Design review: a nanobody against the YjcQ protein from Lachnospiraceae

Target, the YjcQ protein from Lachnospiraceae (possibly one domain of it): MKRGIDMGTQLSKDADKLLCILYKKYLDKRKENVPKNDAKLCGGSNLIRDTLVPNWSLSDVDNTCWELSRAGMLKVNGSNNSIYLVWLSDSGIVYMENRFKNGVKEVTEFLTSFIP
Starting nanobody, numbered sequentially from its first residue: QVQLQESGGGLVQAGGSLRLSCAASGSLDSFIAVGWYRQAPGKEREQVAGINIKGRTDYADSVKGRFTISRDNDTVYLQMNSLKPEDTAVYYCAAHDVLDKLRGGGYNYWGQGTQVTVSS

Modelled complex:
């Protein structure tokens, strides 16, 4: 079937988790008065893995970033197995602002759902 | 980046009360939990009370019914009533970032502590 649920059916559980983690970091930076264009920067996949999701394989981080890029949530620069720069897209920020209208508190509460 | 500063400690007679405050330099909404810990000389640091992002509280058995934790925006309080000499300790405010919790880390944000001394 050609038509499906847009962002909800295109994001795996891992992609949703990673996007929320990246957005929480973005909001933290914005509260520290980091300019928006700088706050959107997430770094390369090695940095994301090492500082945010150290239990993931680098391959899972790479694949998840590409999934989020295809969904319009991230912009990704690199090759299939070498991502050197990731940032939140403007569309991704708008999506997350509409999802979490009360800001970092709602993101923090949502992220608790991933704690065993 | 967020810093925690305790205040309100001091000397009080047994049966008295003190109210501790923990002021955060930024938003506490990034933290899954904020709590009070205490450490007496020669003893291990122990949790006294905690409050999570949803407002749920938890207490050590030794302080239940006497101590109350509460939060007002970016300040967390510990009301301590019916104080006993065994409550004498340095009291620390601590906070647990949700991202640190997700990656298996512990509390990474600690205040410098405030001394509470309860005389008989």
């Amino acid at each position: 079937m050609k038509r499906g649920i847009d962002m909800g059916t295109q994001l795996s559980k891992d992609a949703d988790k990673l996007l929320c983690i990246l957005y929480k970091k973005y909001l933290d930076k914005r509260k520290e008065n980091v300019p928006k264009n700088d706050a959107k920067l997430c770094g390369g996949s090695n940095l994301i893995r090492d500082t945010l999701v150290p239990n993931w394989s680098l391959s899972d981080v790479d694949n998840t970033c590409w999934e989020l890029s295809r969904a319009g949530m991230l912009k990704v620069n690199g090759s299939n197995n070498s991502i050197y720069l990731v940032w939140l897209s403007d569309s991704g920020i708008v999506y997350m602002e509409n999802r979490f209208k009360n800001g970092v508190k709602e993101v923090t509460e949502f992220l608790t759902s991933f704690i065993p | 980046q967020v810093q925690l500063q305790e205040s309100g400690g001091g000397l009080v007679q047994a049966g008295g009360s003190l109210r501790l405050s923990c002021a955060a330099s930024g938003s506490l909404d990034s933290f899954i939990a904020v709590g009070w810990y205490r450490q007496a000389p020669g003893k291990e640091r122990e949790q006294v009370a905690g409050i999570n992002i949803k407002g749920r509280t938890d207490y050590a058995d030794s302080v239940k019914g006497r101590f109350t934790i509460s939060r007002d925006n970016d300040t967390v309080y510990l009301q301590m009533n019916s104080l006993k000499p065994e409550d004498t300790a340095v009291y620390y405010c601590a906070a647990h970032d949700v991202l640190d919790k997700l990656r298996g880390g512990g509390y990474n944000y600690w205040g410098q502590g405030t001394q509470v001394t309860v005389s008989s």

The structures and the outcomes below are all computed; they reflect predicted interface quality, and no experiment stands behind them.

1. The first candidate changes I to V at position 53, in CDR2. In the starting design, which is the first baseline, I53 rests against K105 and E109 on a target helix. It seems that the I53V variant is predicted to bind the target less strongly than the baseline, which stays as it was. V53 touches the target's T108 and E109 but no longer K105, probably because valine is one carbon shorter.

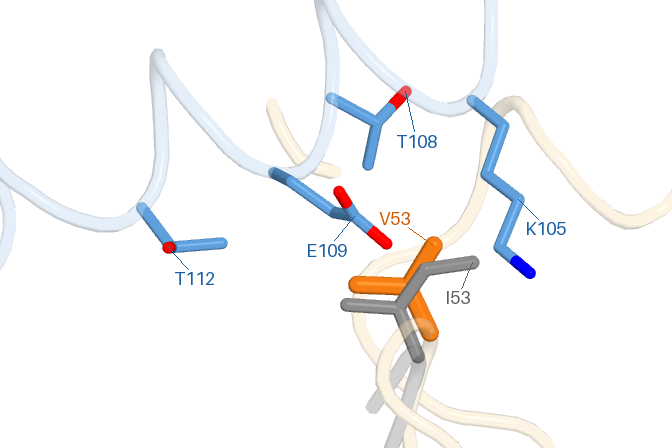
I to V at position 53, with the old side chain in gray, the new one in orange and the target's K105, T108, E109 and T112 in blue. Throughout, dashed lines are the polar contacts of just the one model drawn; the description keeps to bonds found in a majority of the models.

2. This candidate carries two CDR3 mutations, L to F at position 99 and R to N at position 103. L99 lies against the target's I21, K24 and K25; the side chain of R103 hydrogen-bonds to the backbone of T51 and leans on P54. For binding to the target, the pair is predicted to be strongly detrimental, and the baseline stands. Yet F99 keeps all three of its neighbors, and N103 bonds to the backbone of L52, touches V53 and P54, and adds a backbone hydrogen bond to N55. The contacts do not explain the loss, and the two mutations cannot be separated.

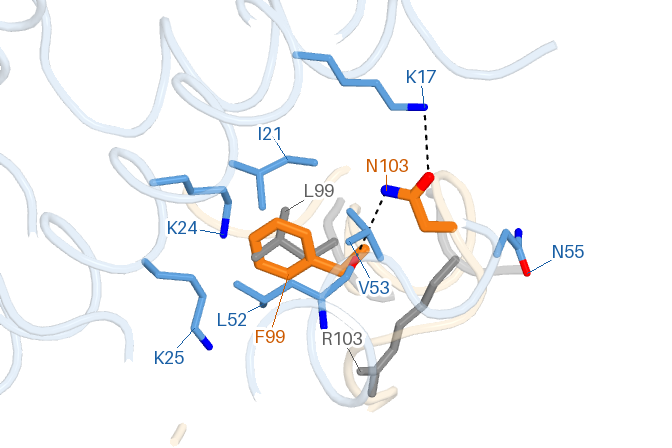
L to F at position 99 and R to N at position 103, with the target's I21, K24, K25, L52, V53 and N55.

3. Here D becomes S at position 29, in CDR1. D29 sits against the target's K105, and its backbone hydrogen-bonds to T108. The interface with the target after D29S is predicted to be less stable, so the baseline is unchanged. S29 keeps both contacts, and the binder's I53 and V98 even gain some. What disappears is a negative charge beside a lysine, which is the likely cost.

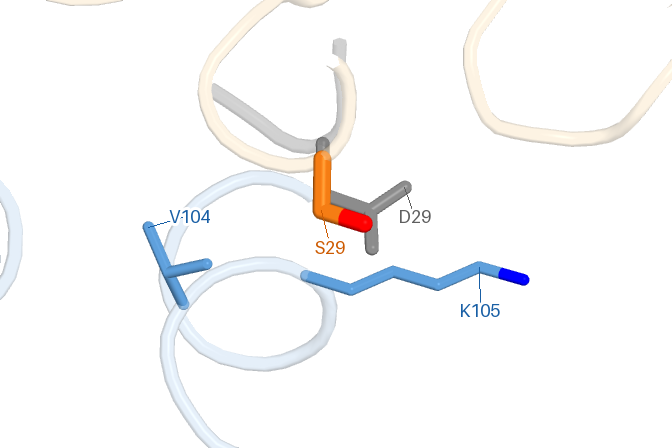
D to S at position 29, near the target's V104 and K105.

4. Two mutations come together: S to T at position 27, in CDR1, and K to R at position 101, in CDR3. S27 touches the target's K31, and K101 lies against I115, just past the end of the target's last helix. The pair is predicted to render the binder more potent at binding the target, and both mutations enter the baseline. T27 still meets K31 and R101 still meets I115, so the contacts do not show where the gain comes from or which mutation brings it.

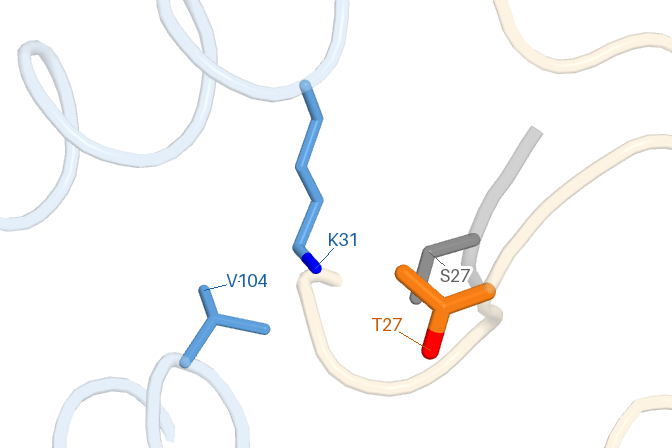
S to T at position 27, near the target's K31 and V104.

5. Neighboring CDR1 positions change: D to E at 29 and S to D at 30. D29 has the contacts described above; S30 makes a backbone hydrogen bond to the target's K24 and another hydrogen bond to D28. It seems that the double variant is predicted to bind less strongly than the baseline, which is kept. E29 only grazes K105 and loses its bond to T108. D30 gains a salt bridge with K31, contact with V104 and a backbone bond to T108, but gives up K24 and D28, while the binder's T27 loses K31. An acid is probably a poor replacement for a serine that was bonded to the acidic D28.

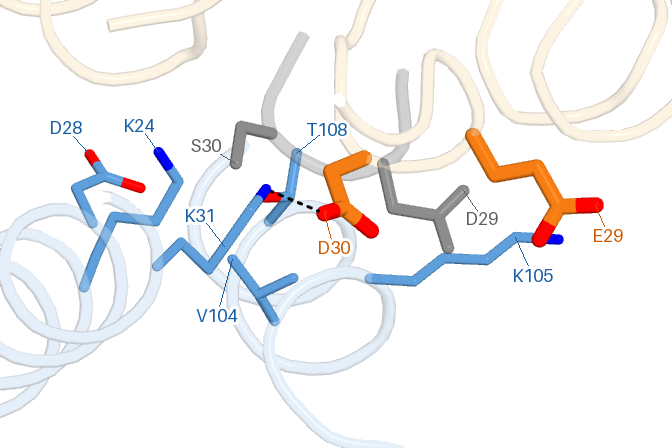
D to E at position 29 and S to D at position 30, with the target's K24, D28, K31, V104, K105 and T108.

6. This candidate pairs I to H at position 32, in CDR1, with R to A at position 103, in CDR3. I32 touches the target's T112; R103 holds the backbone of T51 and rests on P54. For binding to the target, the pair is predicted to be beneficial, and both mutations join the baseline. H32 reaches I115 as well as T112, while A103 keeps only P54. Elsewhere the binder's I53 gains T112 and K54 gains E109. Histidine, both polar and aromatic, plausibly suits a threonine next to an isoleucine, though the pair does not isolate its share.

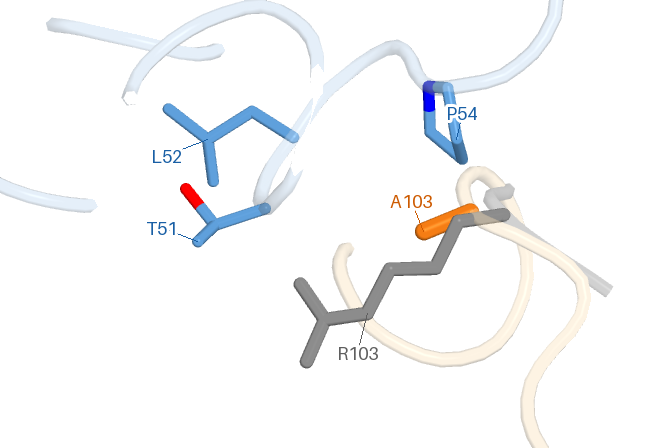
R to A at position 103, with the target's T51, L52 and P54.

7. I to V at position 53 returns, now with L to M at position 102, in CDR3. In the current baseline I53 touches the target's T108, E109 and T112, and L102 sits among I21, L111 and I115. The interface with the target after these mutations is predicted to be far less stable, and the baseline holds. The binder shifts on the target, neither new side chain keeps a lasting contact, and S30 loses its bond to D28. Valine alone cost less against an earlier baseline, so methionine is a suspect, not a proven cause.

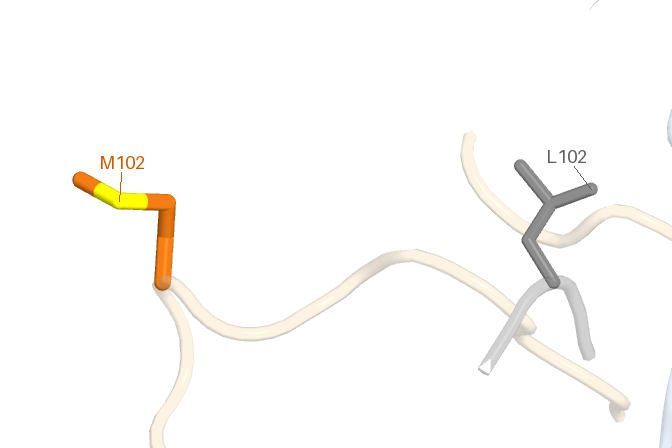
L to M at position 102, with the old binder laid onto the new pose and no target residue close enough to be drawn.

8. Two adjacent CDR3 residues change: R to I at position 101 and L to S at position 102. R101 lies against the target's I115, and L102 fills the space among I21, L111 and I115. The pair is predicted to render the binder far less potent at binding the target, and the baseline remains. The model settles on no reliable placement, so new contacts cannot be read. Small, polar serine is probably a poor match for those greasy target residues.

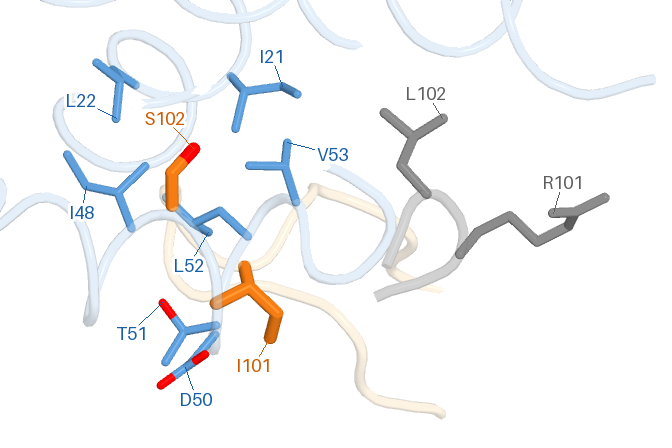
R to I at position 101 and L to S at position 102, laid onto the earlier pose, with target residues including I21, L22 and L52.

9. The next pair, also in CDR3, is R to K at position 101 and A to L at position 103. R101 touches the target's I115 and A103 touches P54. It seems that this variant is predicted to bind the target much less strongly than the baseline, which carries on. Again no placement is trustworthy enough to give contacts. Lysine was already at 101 in the starting design, so the bulkier leucine draws more suspicion, although the long R103 was tolerated there too.

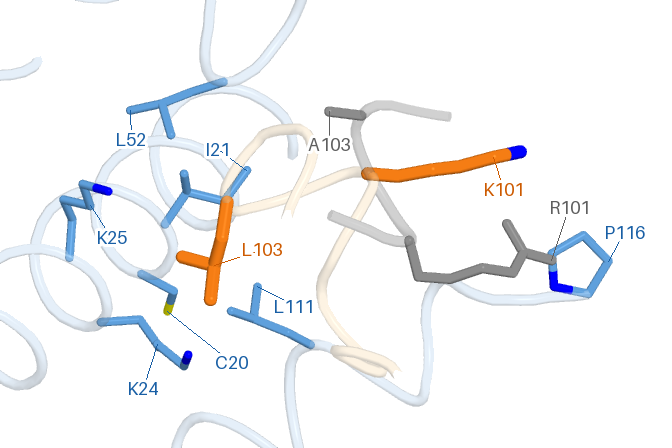
R to K at position 101 and A to L at position 103, laid onto the earlier pose, with target residues including I21, K24, L52, L111 and P116.

10. Two acids are replaced: D to F at position 29, in CDR1, and D to I at position 97, in CDR3. D29 sits by the target's K105 and bonds through its backbone to T108; D97 forms a salt bridge with K24, despite lying close to the like-charged D28. For binding to the target, the pair is predicted to be highly detrimental, and the baseline stays. No dependable pose emerges. Removing two negative charges that face target lysines is the likely reason.

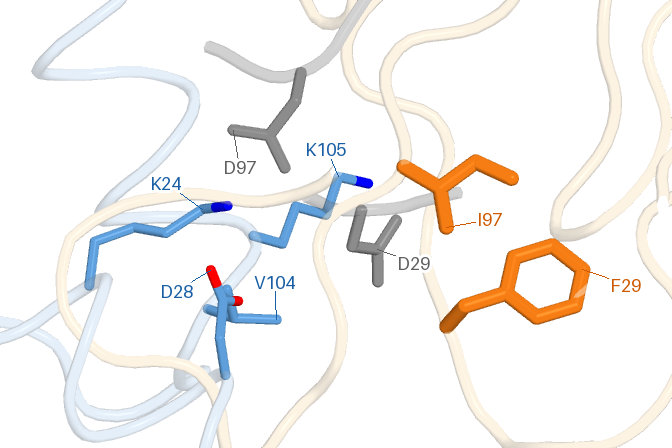
D to F at position 29 and D to I at position 97, laid onto the earlier pose, with the target's K24, D28, V104 and K105.

11. Here F becomes W at position 31, in CDR1, and L becomes P at position 99, in CDR3. F31 makes only slight contact with the target's T108, whereas L99 covers I21, K24 and K25. The interface with the target after both mutations is predicted to be far less stable, and the baseline is retained. The new pose is too uncertain to interpret. Proline, which stiffens the backbone, may disturb the CDR3 loop, but the pair leaves this open.

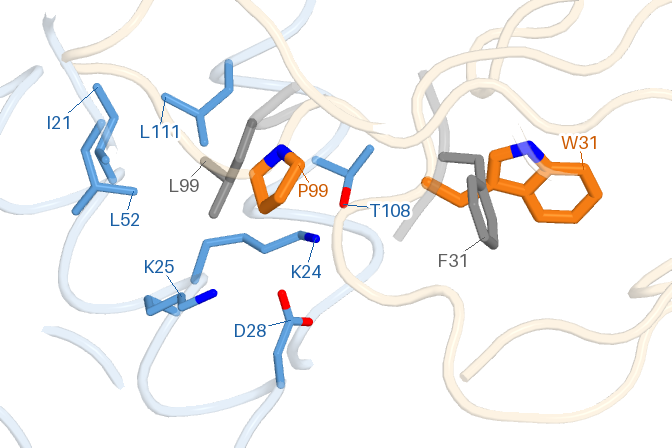
F to W at position 31 and L to P at position 99, laid onto the earlier pose, with target residues including I21, K24, K25 and T108.

12. A single mutation takes R to M at position 101, where R101 lies against the target's I115. R101M is predicted to render the binder far less potent at binding the target, so the baseline keeps its arginine. M101 still touches I115, but at a distance the binder's I53 loses T108 and T112, and K54 loses E109. Since the local contact survives, the missing positive charge is the likelier problem.

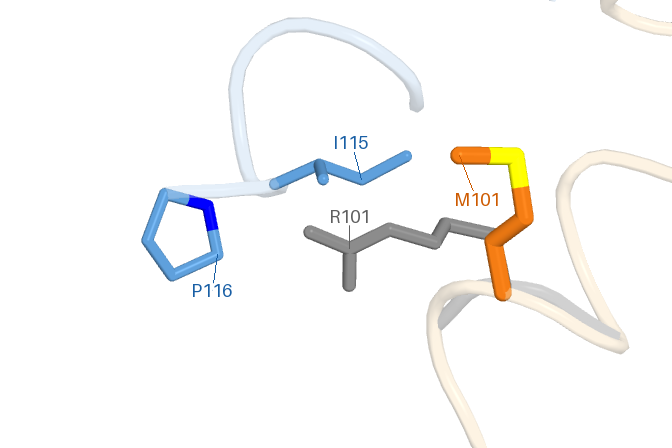
R to M at position 101, with the target's I115 and P116.

13. This candidate restores two starting residues, H to I at position 32 and R to K at position 101. H32 touches the target's T112 and I115; R101 touches I115. It seems that the variant is predicted to bind the target less strongly than the baseline, which does not change. K101 keeps I115, but I32 reaches only T112, and the binder's I53 loses T112. The smaller contact at 32 may account for part of the loss.

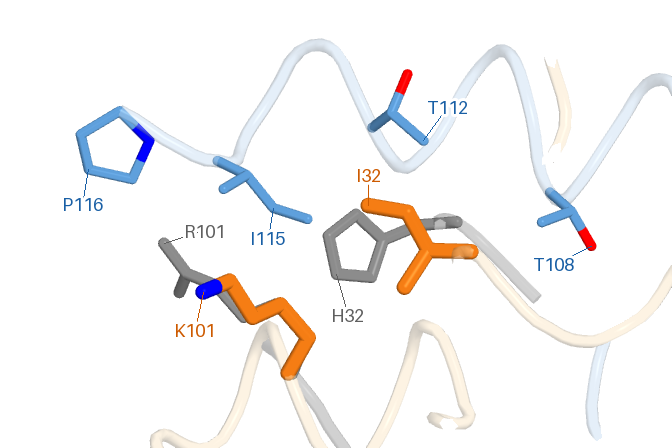
H to I at position 32 and R to K at position 101, with the target's T108, T112, I115 and P116.

14. D to S at position 29 is combined with R to Q at position 101. D29 holds K105 and T108 on the target, and R101 holds I115. For binding to the target, the pair is predicted to be severely detrimental, and the baseline remains in place. The binder adopts a different pose in which neither new residue has a steady contact. Each mutation removes a charge, and D29S alone cost less against an earlier baseline, so glutamine probably adds to the damage.

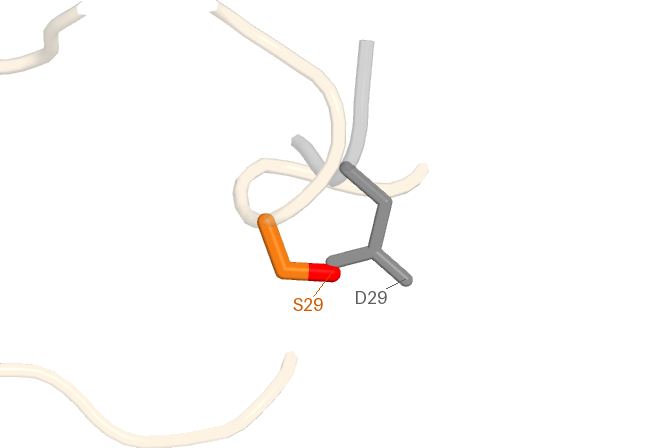
D to S at position 29, with the old binder laid onto the new pose and no target residue close enough to be drawn.

15. Next come H to L at position 32 and A to I at position 103. H32 spans the target's T112 and I115, and A103 rests on P54. The interface with the target after this pair is predicted to be far less stable, and the baseline is kept. L32 touches only T112. I103 adds L52 to P54, but D29 loses its backbone bond to T108 and I53 loses T112. Extra greasy contact at 103 evidently does not offset those losses in the model.

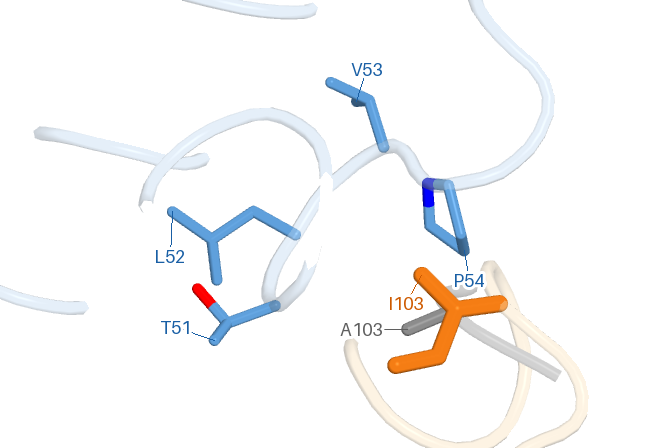
A to I at position 103, with the target's T51, L52, V53 and P54.

16. H becomes L at position 96, at the start of CDR3, where H96 has no steady contact with the target. H96L is predicted to render the binder more potent at binding the target, and it enters the baseline. L96 does not touch the target either. The one recorded gain is a hydrogen bond from the binder's H32 to T112, so the benefit is probably indirect.

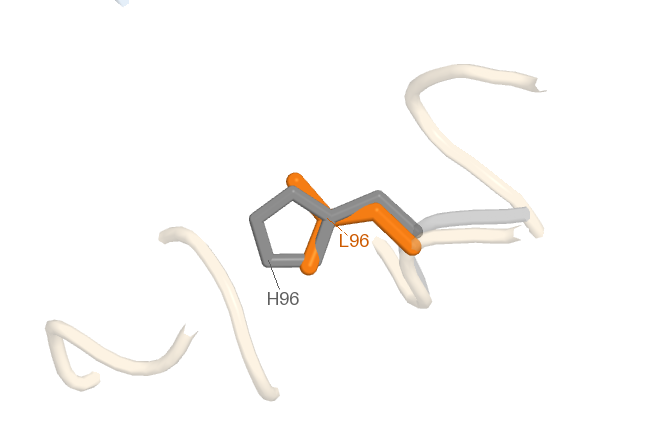
H to L at position 96, with no target residue close enough to be drawn.

17. The last candidate changes I to G at position 53, where I53 now touches the target's K105, T108, E109 and T112. It seems that the I53G variant is predicted to bind the target much less strongly than the baseline, which stands. G53 has no steady contact, H32 no longer lies against T112, and K54 loses E109. Glycine has no side chain to cover the helix, which likely explains the drop.

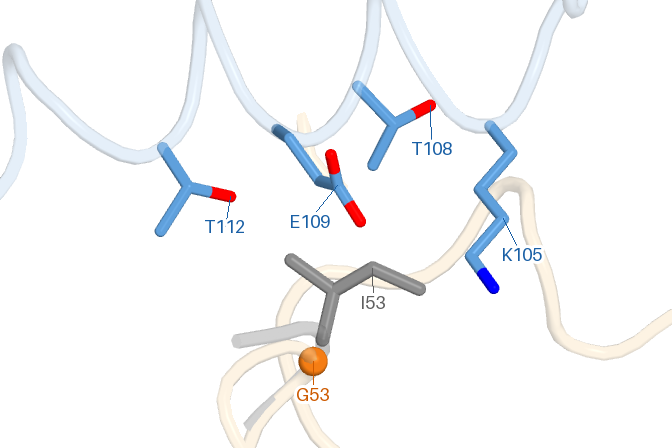
I to G at position 53, with the target's K105, T108, E109 and T112.

The best design is therefore the baseline from candidate 16, with S27T, I32H, H96L, K101R and R103A. It is predicted to bind far more strongly than the starting design.

Final nanobody: QVQLQESGGGLVQAGGSLRLSCAASGTLDSFHAVGWYRQAPGKEREQVAGINIKGRTDYADSVKGRFTISRDNDTVYLQMNSLKPEDTAVYYCAALDVLDRLAGGGYNYWGQGTQVTVSS

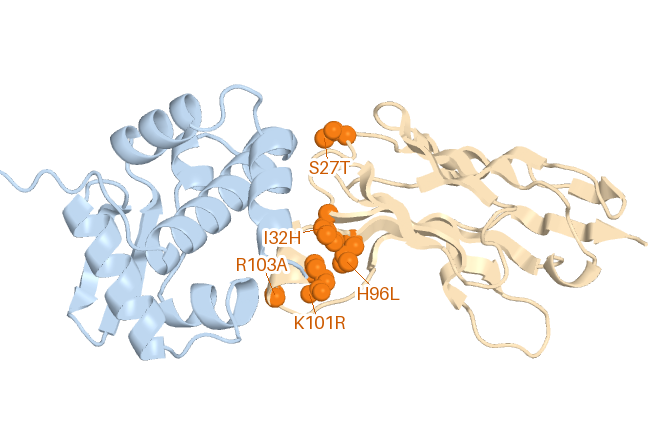
The whole final complex, with the target in pale blue, the binder in pale orange and the side chains that differ from the start as orange spheres.

What this target wants from a binder, as far as the predictions go, is greasy side chains set among well-placed charges. Position 53 has the clearest case: isoleucine covers the helix around K105 to T112, and both valine and glycine are predicted to be worse. Position 29 favors aspartate beside K105; serine alone loses ground, while glutamate and phenylalanine failed only in pairs. Position 101 favors arginine, since methionine alone is predicted to be far worse; lysine remains unclear. At 102, leucine suits I21, L111 and I115, and at 97 aspartate pairs with K24, but their replacements were tried only in combination. The same doubt covers histidine at 32, which meets T112 and I115, leucine at 99, serine at 30 and alanine at 103, where leucine, isoleucine and asparagine all appeared in losing pairs. Leucine at 96 helps without touching the target. The predictions advise against trimming position 53, removing the charges at 29 and 101, or putting a polar residue at 102.